Antibody recognition of a mixed polar and aromatic surface on a PepSY-like protein

A surface that sets aromatic rings among charged and amide side chains poses a double problem: a binder must cover the rings while compensating nearby polar groups for the water they lose. The largely helical site examined here, on a putative beta-lactamase-inhibitor-like PepSY-like domain-containing protein from Mesonia, presented this problem to an antibody Fv. All structures and binding outcomes were computed, with no affinity measurements behind them.

Target sequence: MMRKWIILGILTLSAVLVGQAQENLDKLPTKALEIVKVNYAGHEIDKVNADPNSGEDSYQVKFKNGTKIDFNEKGEPTQISGEEKVPYDLIPEKMKFFLENRYQDDYVTDWKMDDDGHQIEMKSGAELVFDSDGNFLRNKDL

Starting Fv: VH: EVKLEESGGGLVQPGGSLKLSCAASGFTFSDYAMSWVRQTPDKRLELVAATWKSGGTTYYPDSVKGRFTISRDRAKNTLYLQMSSLKSEDTAMYYCTRGKEGSPMFLEYWGQGTLVTVSA VL: DIVMTQSQKFMSTSVGDRVTVTCKASQNIEDYLAWYQQKPGQSPKGLIYSATNRASGVPDRFIGSGSGTDFTLTISNVQSGDLAEYFCQQHFQAPVTFGAGTKLELK

Modelled complex:
């Protein structure tokens, strides 16, 4: 009798947590939800935070693999972080060109973007800066 | 010996479509960046599509973005260029190219080319 | 876009001469410059990569030099087979851009 309660209690807590994540997904702007559905299909969501008054960090999606995506109030990504490869369909074409041409066999794990440009960290530890048009500016560690 | 053989060029009306093919041999196809470069009648060269060995990354300049799609069939060692919404300024000789290992945008090998003519 | 300027469209030379083809980039491209050779009726082929390195099978009379914005291709002891059009190309950043070409002709 006591073990059944413990099992039911654990399942109930898990169901509540999944339900809250699903509910907060519906609060994402259309653009942010589309990015999650298209570029992160098959990734399990851990947590969704929605705070539309936060400006640049109005929404956050955290996946179970540790990846986090921050979105502004318009649903545009402002930061992606974690240990996994950032889907290159999200990356501006000029930046993809640079990375494939100079950083073969490496990949982006962290990406911060704003009106001034882009800052990325590669799996190798390289930190690269690009302007808002996606043109390479500098290696931050040099 | 590296060999690149293009095919699928021809005469097409504005707004039309063509699919170019490039049969590759003499190297491990999946290990190299591949590109399409066109040469217009005035001899100007333009890279119009590139794909890297990673397989998921492609590049297009603004002149063809949304109209051209590069792809490869690794089982057939064949590179493709799907062209749509063709314009008269797309008239050119189209070359299949293979990048150098370690310098993928140095276009080390070029095929013989296939002519695309876009005319009413 | 990075503009690649080859100021000489045509150059006249004789077999045995030394000729220098120039290429200027509109901004610093470091050494991300290539040279291509296109003989009459043929497709281009890779000649020089990383501004100074000869591609496989390219004779040592082809010498690439320069970095930053100013680049040259020098051909010593010109042969009749060197009569071709020469294009520079930058791949420092997208879009990839080529010079308009320099055609090397017999005097």
């Amino acid at each position: 009798m006591m073990r059944k309660w413990i099992i039911l209690g654990i399942l109930t807590l898990s169901a509540v947590l999944v339900g809250q994540a699903q509910e907060n997904l519906d609060k994402l702007p259309t653009k942010a939800l589309e990015i999650v559905k298209v570029n992160y299909a098959g990734h399990e969501i851990d947590k969704v935070n929605a705070d539309p008054n936060s400006g640049e960090d109005s929404y956050q999606v955290k996946f179970k693999n540790g990846t986090k995506i921050d979105f502004n109030e318009k649903g545009e990504p402002t930061q992606i972080s974690g240990e996994e490869k950032v889907p290159y369909d999200l990356i501006p074409e000029k930046m993809k060109f640079f990375l494939e041409n100079r950083y073969q066999d490496d990949y982006v794990t962290d990406w911060k973007m704003d009106d001034d440009g882009h800052q990325i960290e590669m799996k190798s530890g390289a930190e690269l800066v690009f302007d808002s048009d996606g043109n390479f500016l500098r290696n931050k560690d040099l | 010996e590296v060999k690149l053989e293009e095919s699928g060029g021809g005469l097409v009306q504005p707004g039309g479509s063509l699919k170019l093919s490039c049969a590759a041999s003499g190297f491990t196809f999946s290990d190299y960046a591949m590109s399409w470069v066109r040469q217009t009648p005035d001899k100007r060269l333009e890279l119009v599509a590139a794909t890297w060995k990673s397989g998921g990354t492609t590049y297009y300049p603004d002149s063809v973005k949304g109209r051209f799609t590069i792809s490869r069939d690794r089982a057939k060692n064949t590179l493709y260029l799907q062209m749509s919404s063709l314009k008269s300024e797309d008239t050119a000789m189209y070359y299949c190219t293979r990048g150098k290992e370690g310098s993928p945008m140095f276009l080390e090998y070029w095929g013989q080319g296939t002519l695309v003519t876009v005319s009413a | 876009d990075i503009v690649m300027t080859q100021s000489q469209k045509f150059m006249s030379t004789s077999v045995g001469d030394r000729v220098t083809v120039t290429c200027k980039a509109s901004q610093n491209i470091e050494d991300y410059l290539a040279w291509y050779q296109q003989k009459p009726g043929q497709s281009p082929k890779g000649l020089i990569y990383s501004a100074t390195n000869r591609a496989s099978g390219v004779p040592d009379r082809f010498i690439g030099s320069g970095s930053g914005t100013d680049f040259t291709l020098t051909i010593s002891n010109v042969q009749s087979g060197d009569l071709a059009e020469y294009f520079c190309q930058q791949h420092f950043q997208a879009p990839v851009t080529f010079g308009a070409g320099t055609k090397l002709e017999l005097k």

Numbering is sequential along each chain. Antibody residues are marked heavy-chain or light-chain, and all others belong to the target. In the starting model, heavy-chain CDR2 and CDR3 and light-chain CDR3 surrounded target Phe97, while Glu100, Asn101 and Arg102 offered polar groups from the same helix.

(1) The first mutant carried heavy-chain S54D, and predicted affinity was essentially unchanged. The serine had formed a hydrogen bond to target Glu100, whereas aspartate brought a like charge close to it. The contacts did not explain why this was tolerated. The starting design was retained.

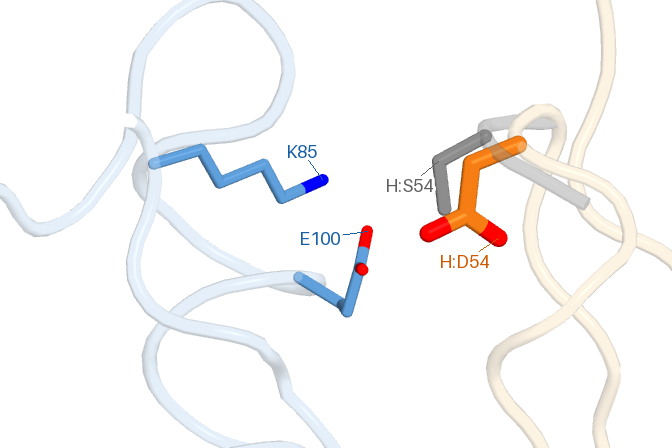
Heavy-chain S54D near target Lys85 and Glu100, with the old side chain gray, the new one orange and target residues blue. Here and below, any dashes link polar atoms that lie close in one sampled model; a bond that most other predictions lack is treated as absent in the text.

(2) With light-chain H91D, in CDR3, the modelled interface improved. Histidine had only grazed target Phe97 and Asn101, but aspartate made both a side-chain and a backbone hydrogen bond with Asn101. Heavy-chain Met105 also gained a backbone hydrogen bond to that residue. A short hydrogen-bond acceptor appeared well suited to the target's amide, and this mutant became the best design so far.

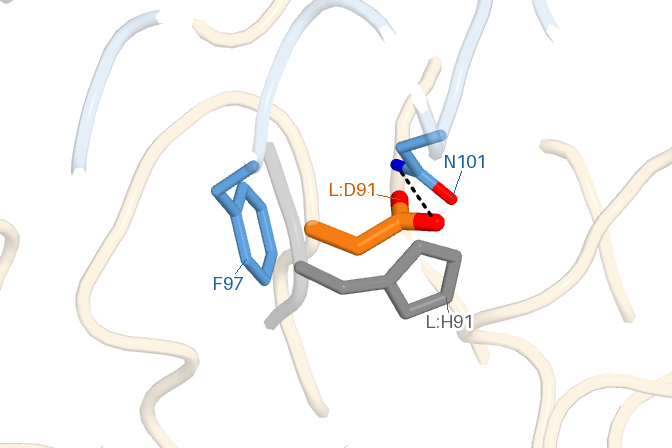
Light-chain H91D with target Phe97 and Asn101.

(3) Light-chain D91E lengthened that side chain by one methylene, and predicted binding was weaker. The backbone hydrogen bond with target Asn101 survived, but the side-chain bond did not. Since the charge was the same, placement of the carboxylate probably mattered, and aspartate was kept.

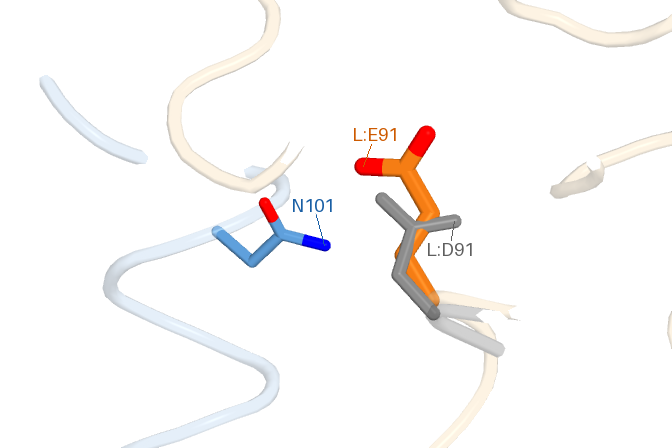
Light-chain D91E beside target Asn101.

(4) The substitution M105N, in heavy-chain CDR3, lowered predicted affinity and was discarded. Like methionine, asparagine lay against target Phe97 and Asn101, but a side-chain hydrogen bond to Asn101 replaced the backbone one. The salt bridge from heavy-chain Lys53 to target Asp105 was also lost. A small amide may have been a poorer neighbour for the aromatic ring than a flexible thioether.

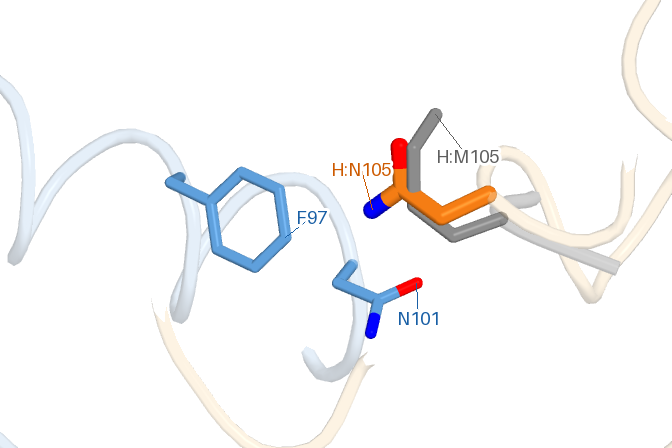
Heavy-chain M105N with target Phe97 and Asn101.

(5) Heavy-chain W52G was combined with light-chain D91P, and the modelled interface deteriorated severely. No reliable binding arrangement emerged, so new contacts could not be assigned. Glycine removed the indole that had rested on target Phe97 and Glu100, while proline removed the carboxylate that had bonded to Asn101 and restricted the backbone. Either could have been responsible, and neither was kept.

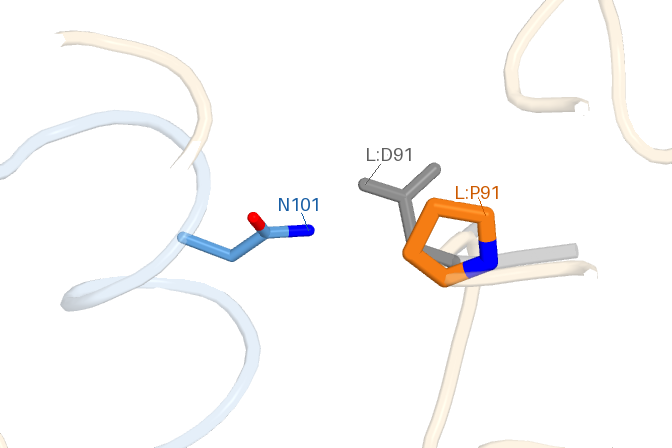
Light-chain D91P beside target Asn101.

(6) For heavy-chain T57R, in CDR2, predicted affinity was lower. Threonine had touched target Lys96 and Glu100 and hydrogen-bonded to the latter. Arginine reached Tyr88 and formed a salt bridge with Glu100, but it also approached the positive charge of Lys85, and heavy-chain Met105 lost its backbone bond with Asn101. These costs seemingly outweighed the new ion pair, and threonine stayed.

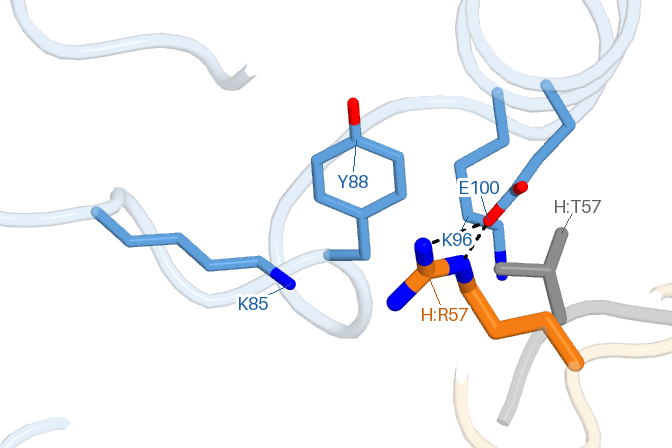
Heavy-chain T57R among target Lys85, Tyr88, Lys96 and Glu100.

(7) Pairing heavy-chain W52Y with light-chain D91Q gave weaker predicted binding. Tyrosine still met target Glu100 and hydrogen-bonded to Asn101, but lacked the tryptophan's contact with Phe97. Glutamine merely brushed Phe97 and made neither of the aspartate's bonds with Asn101. Other losses included a hydrogen bond from light-chain Tyr32 to target Arg102. The effect could not be divided between the substitutions, and both were dropped.

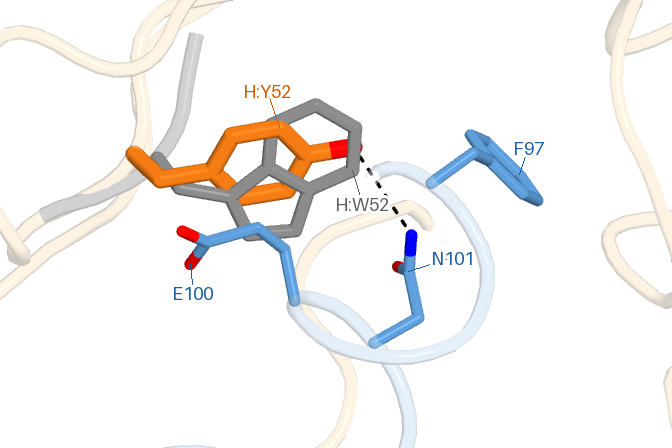
Heavy-chain W52Y with target Phe97, Glu100 and Asn101.

(8) When light-chain D91L was introduced, the modelled interface deteriorated. Leucine hardly reached target Phe97, and Asn101 lost both hydrogen bonds with this position as well as the one with heavy-chain Met105. This suggested that the position needed a well-placed polar group more than hydrophobic bulk. Aspartate remained.

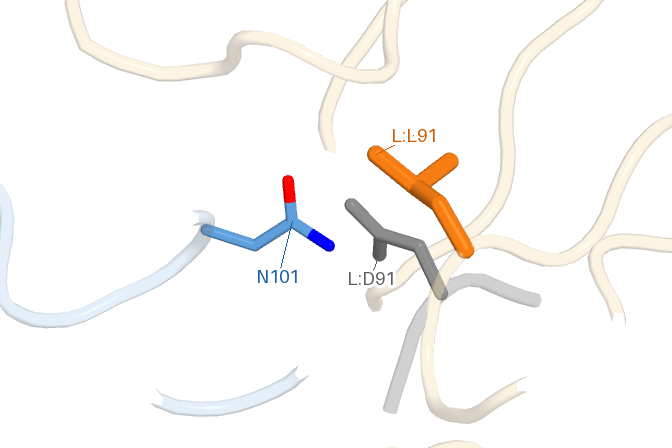
Light-chain D91L beside target Asn101.

(9) The heavy-chain W52F mutant had higher predicted affinity and became the best design so far. Phenylalanine rested against target Phe97 and Glu100 just as tryptophan had, so the contacts offered no clear explanation. The smaller, wholly nonpolar ring may simply have fitted more easily.

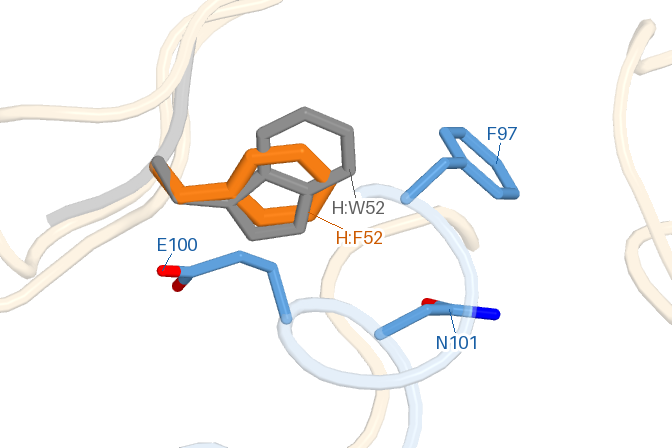
Heavy-chain W52F with target Phe97, Glu100 and Asn101.

(10) With heavy-chain F52Y and light-chain V96I together, predicted binding was much weaker. Tyrosine preserved the contacts with target Phe97 and Glu100, and isoleucine, like valine, touched Phe97, but heavy-chain Met105 lost its backbone bond with Asn101. An added hydroxyl and methylene might have crowded the region, although the contacts explained neither the size of the decline nor which substitution caused it. Neither was carried forward.

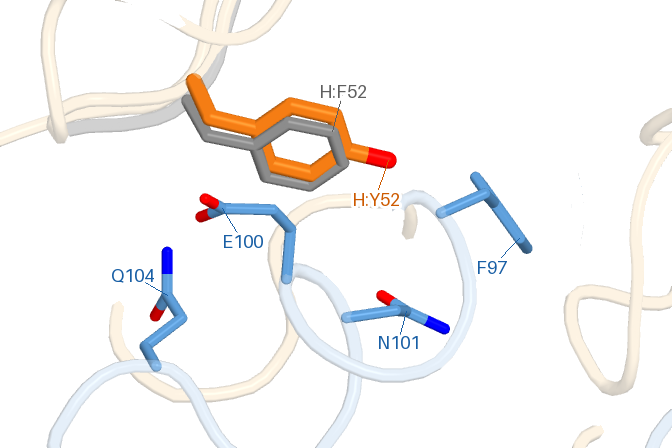
Heavy-chain F52Y among target Phe97, Glu100, Asn101 and Gln104.

(11) Heavy-chain K53N, in CDR2, left predicted affinity about level. Lysine had formed a salt bridge with target Asp105, whereas asparagine found no lasting partner. That ion pair probably contributed little, as is common where water competes for the charges. The best design so far kept its lysine.

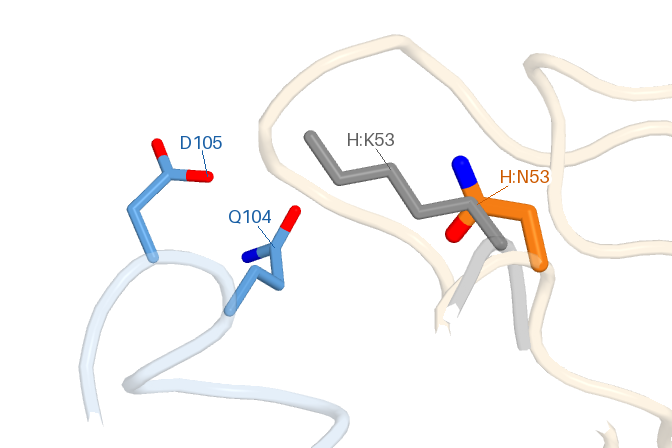
Heavy-chain K53N near target Gln104 and Asp105.

(12) Heavy-chain G102D and light-chain Q93N altered both CDR3 loops, and predicted binding was stronger. Aspartate, like glycine before it, scarcely touched target Gln104, although neighbouring heavy-chain Glu101 gained a backbone hydrogen bond with that residue. In the light chain, glutamine had contacted only target Asn135, while asparagine also lay against Phe136 and hydrogen-bonded to its backbone. Either change could have helped secure the target's loops, and both entered the best design so far.

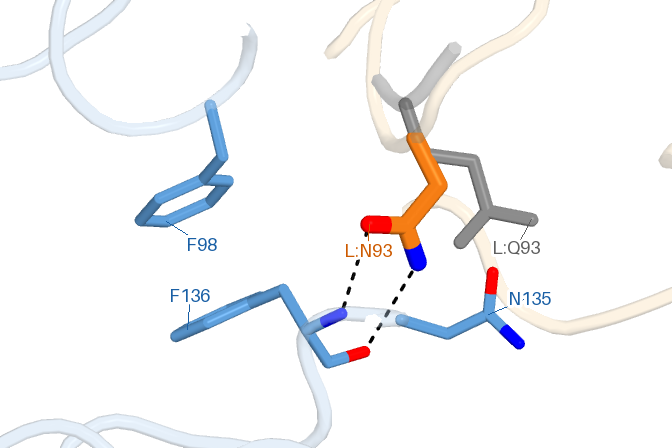
Light-chain Q93N with target Phe98, Asn135 and Phe136.

(13) After the substitution Y59K in heavy-chain CDR2, the modelled interface deteriorated. Tyrosine had leaned on target Phe97, but lysine lay against Lys94 instead. Heavy-chain Thr57 lost its hold on Glu100, and light-chain Tyr32 gained contact with Phe98 while losing its hydrogen bond to Arg102. The aromatic ring probably helped seat the antibody on the helix, and it was retained.

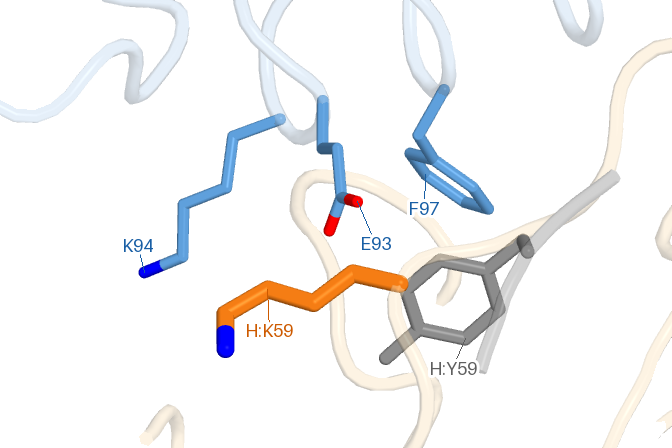
Heavy-chain Y59K near target Glu93, Lys94 and Phe97.

(14) Heavy-chain F52E gave far lower predicted affinity and was rejected. Phenylalanine had by now contacted target Phe97, Glu100 and Asn101, whereas glutamate met only Glu100, bringing two negative charges together. Heavy-chain Lys53 lost its contacts with Gln104 and Asp105, and heavy-chain Ser54 its hydrogen bond to Glu100. Lost aromatic packing and charge repulsion together plausibly unsettled the loop.

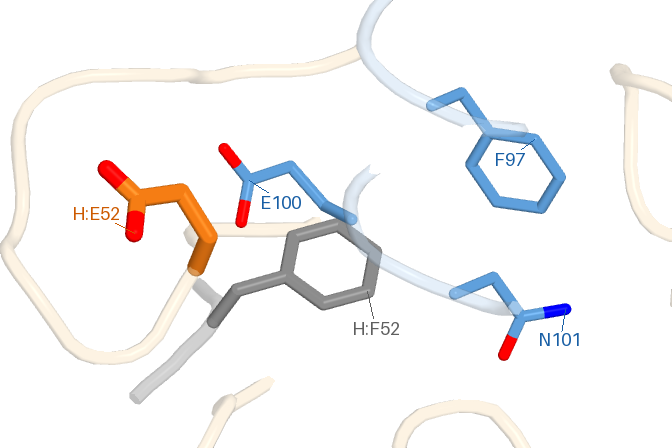
Heavy-chain F52E with target Phe97, Glu100 and Asn101.

The best design overall was mutant 12, which carried heavy-chain W52F and G102D with light-chain H91D and Q93N. Its interface was modelled with confidence, and its predicted binding was far stronger than that of the starting Fv.

Final Fv: VH: EVKLEESGGGLVQPGGSLKLSCAASGFTFSDYAMSWVRQTPDKRLELVAATFKSGGTTYYPDSVKGRFTISRDRAKNTLYLQMSSLKSEDTAMYYCTRGKEDSPMFLEYWGQGTLVTVSA VL: DIVMTQSQKFMSTSVGDRVTVTCKASQNIEDYLAWYQQKPGQSPKGLIYSATNRASGVPDRFIGSGSGTDFTLTISNVQSGDLAEYFCQQDFNAPVTFGAGTKLELK

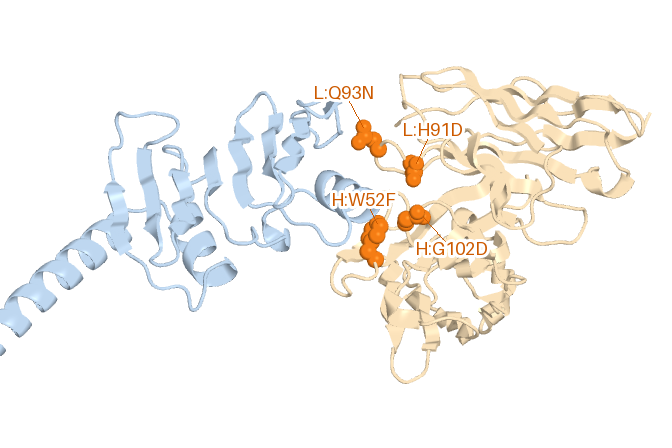
The final complex, with the target pale blue, the antibody pale orange and side chains that differ from the start shown as orange spheres.

Taken together, the predictions favored a nonpolar enclosure for target Phe97, bordered by accurately placed hydrogen bonds. The enclosure comprised heavy-chain Phe52, Tyr59 and Met105 with the small light-chain Ala94 and Val96, and phenylalanine was preferred to tryptophan at heavy-chain position 52. Among the residues tried at light-chain position 91, aspartate best served target Asn101, while heavy-chain Thr57 offered a compact hydroxyl partner for Glu100. Light-chain Asn93 and heavy-chain Asp102 were favored as a pair, and heavy-chain positions 53 and 54 each tolerated the one substitution tested. The predictions argued against charged or amide replacements in the enclosure, longer or nonpolar side chains at light-chain position 91, arginine at heavy-chain position 57, and enlarging heavy-chain Phe52 and light-chain Val96 together.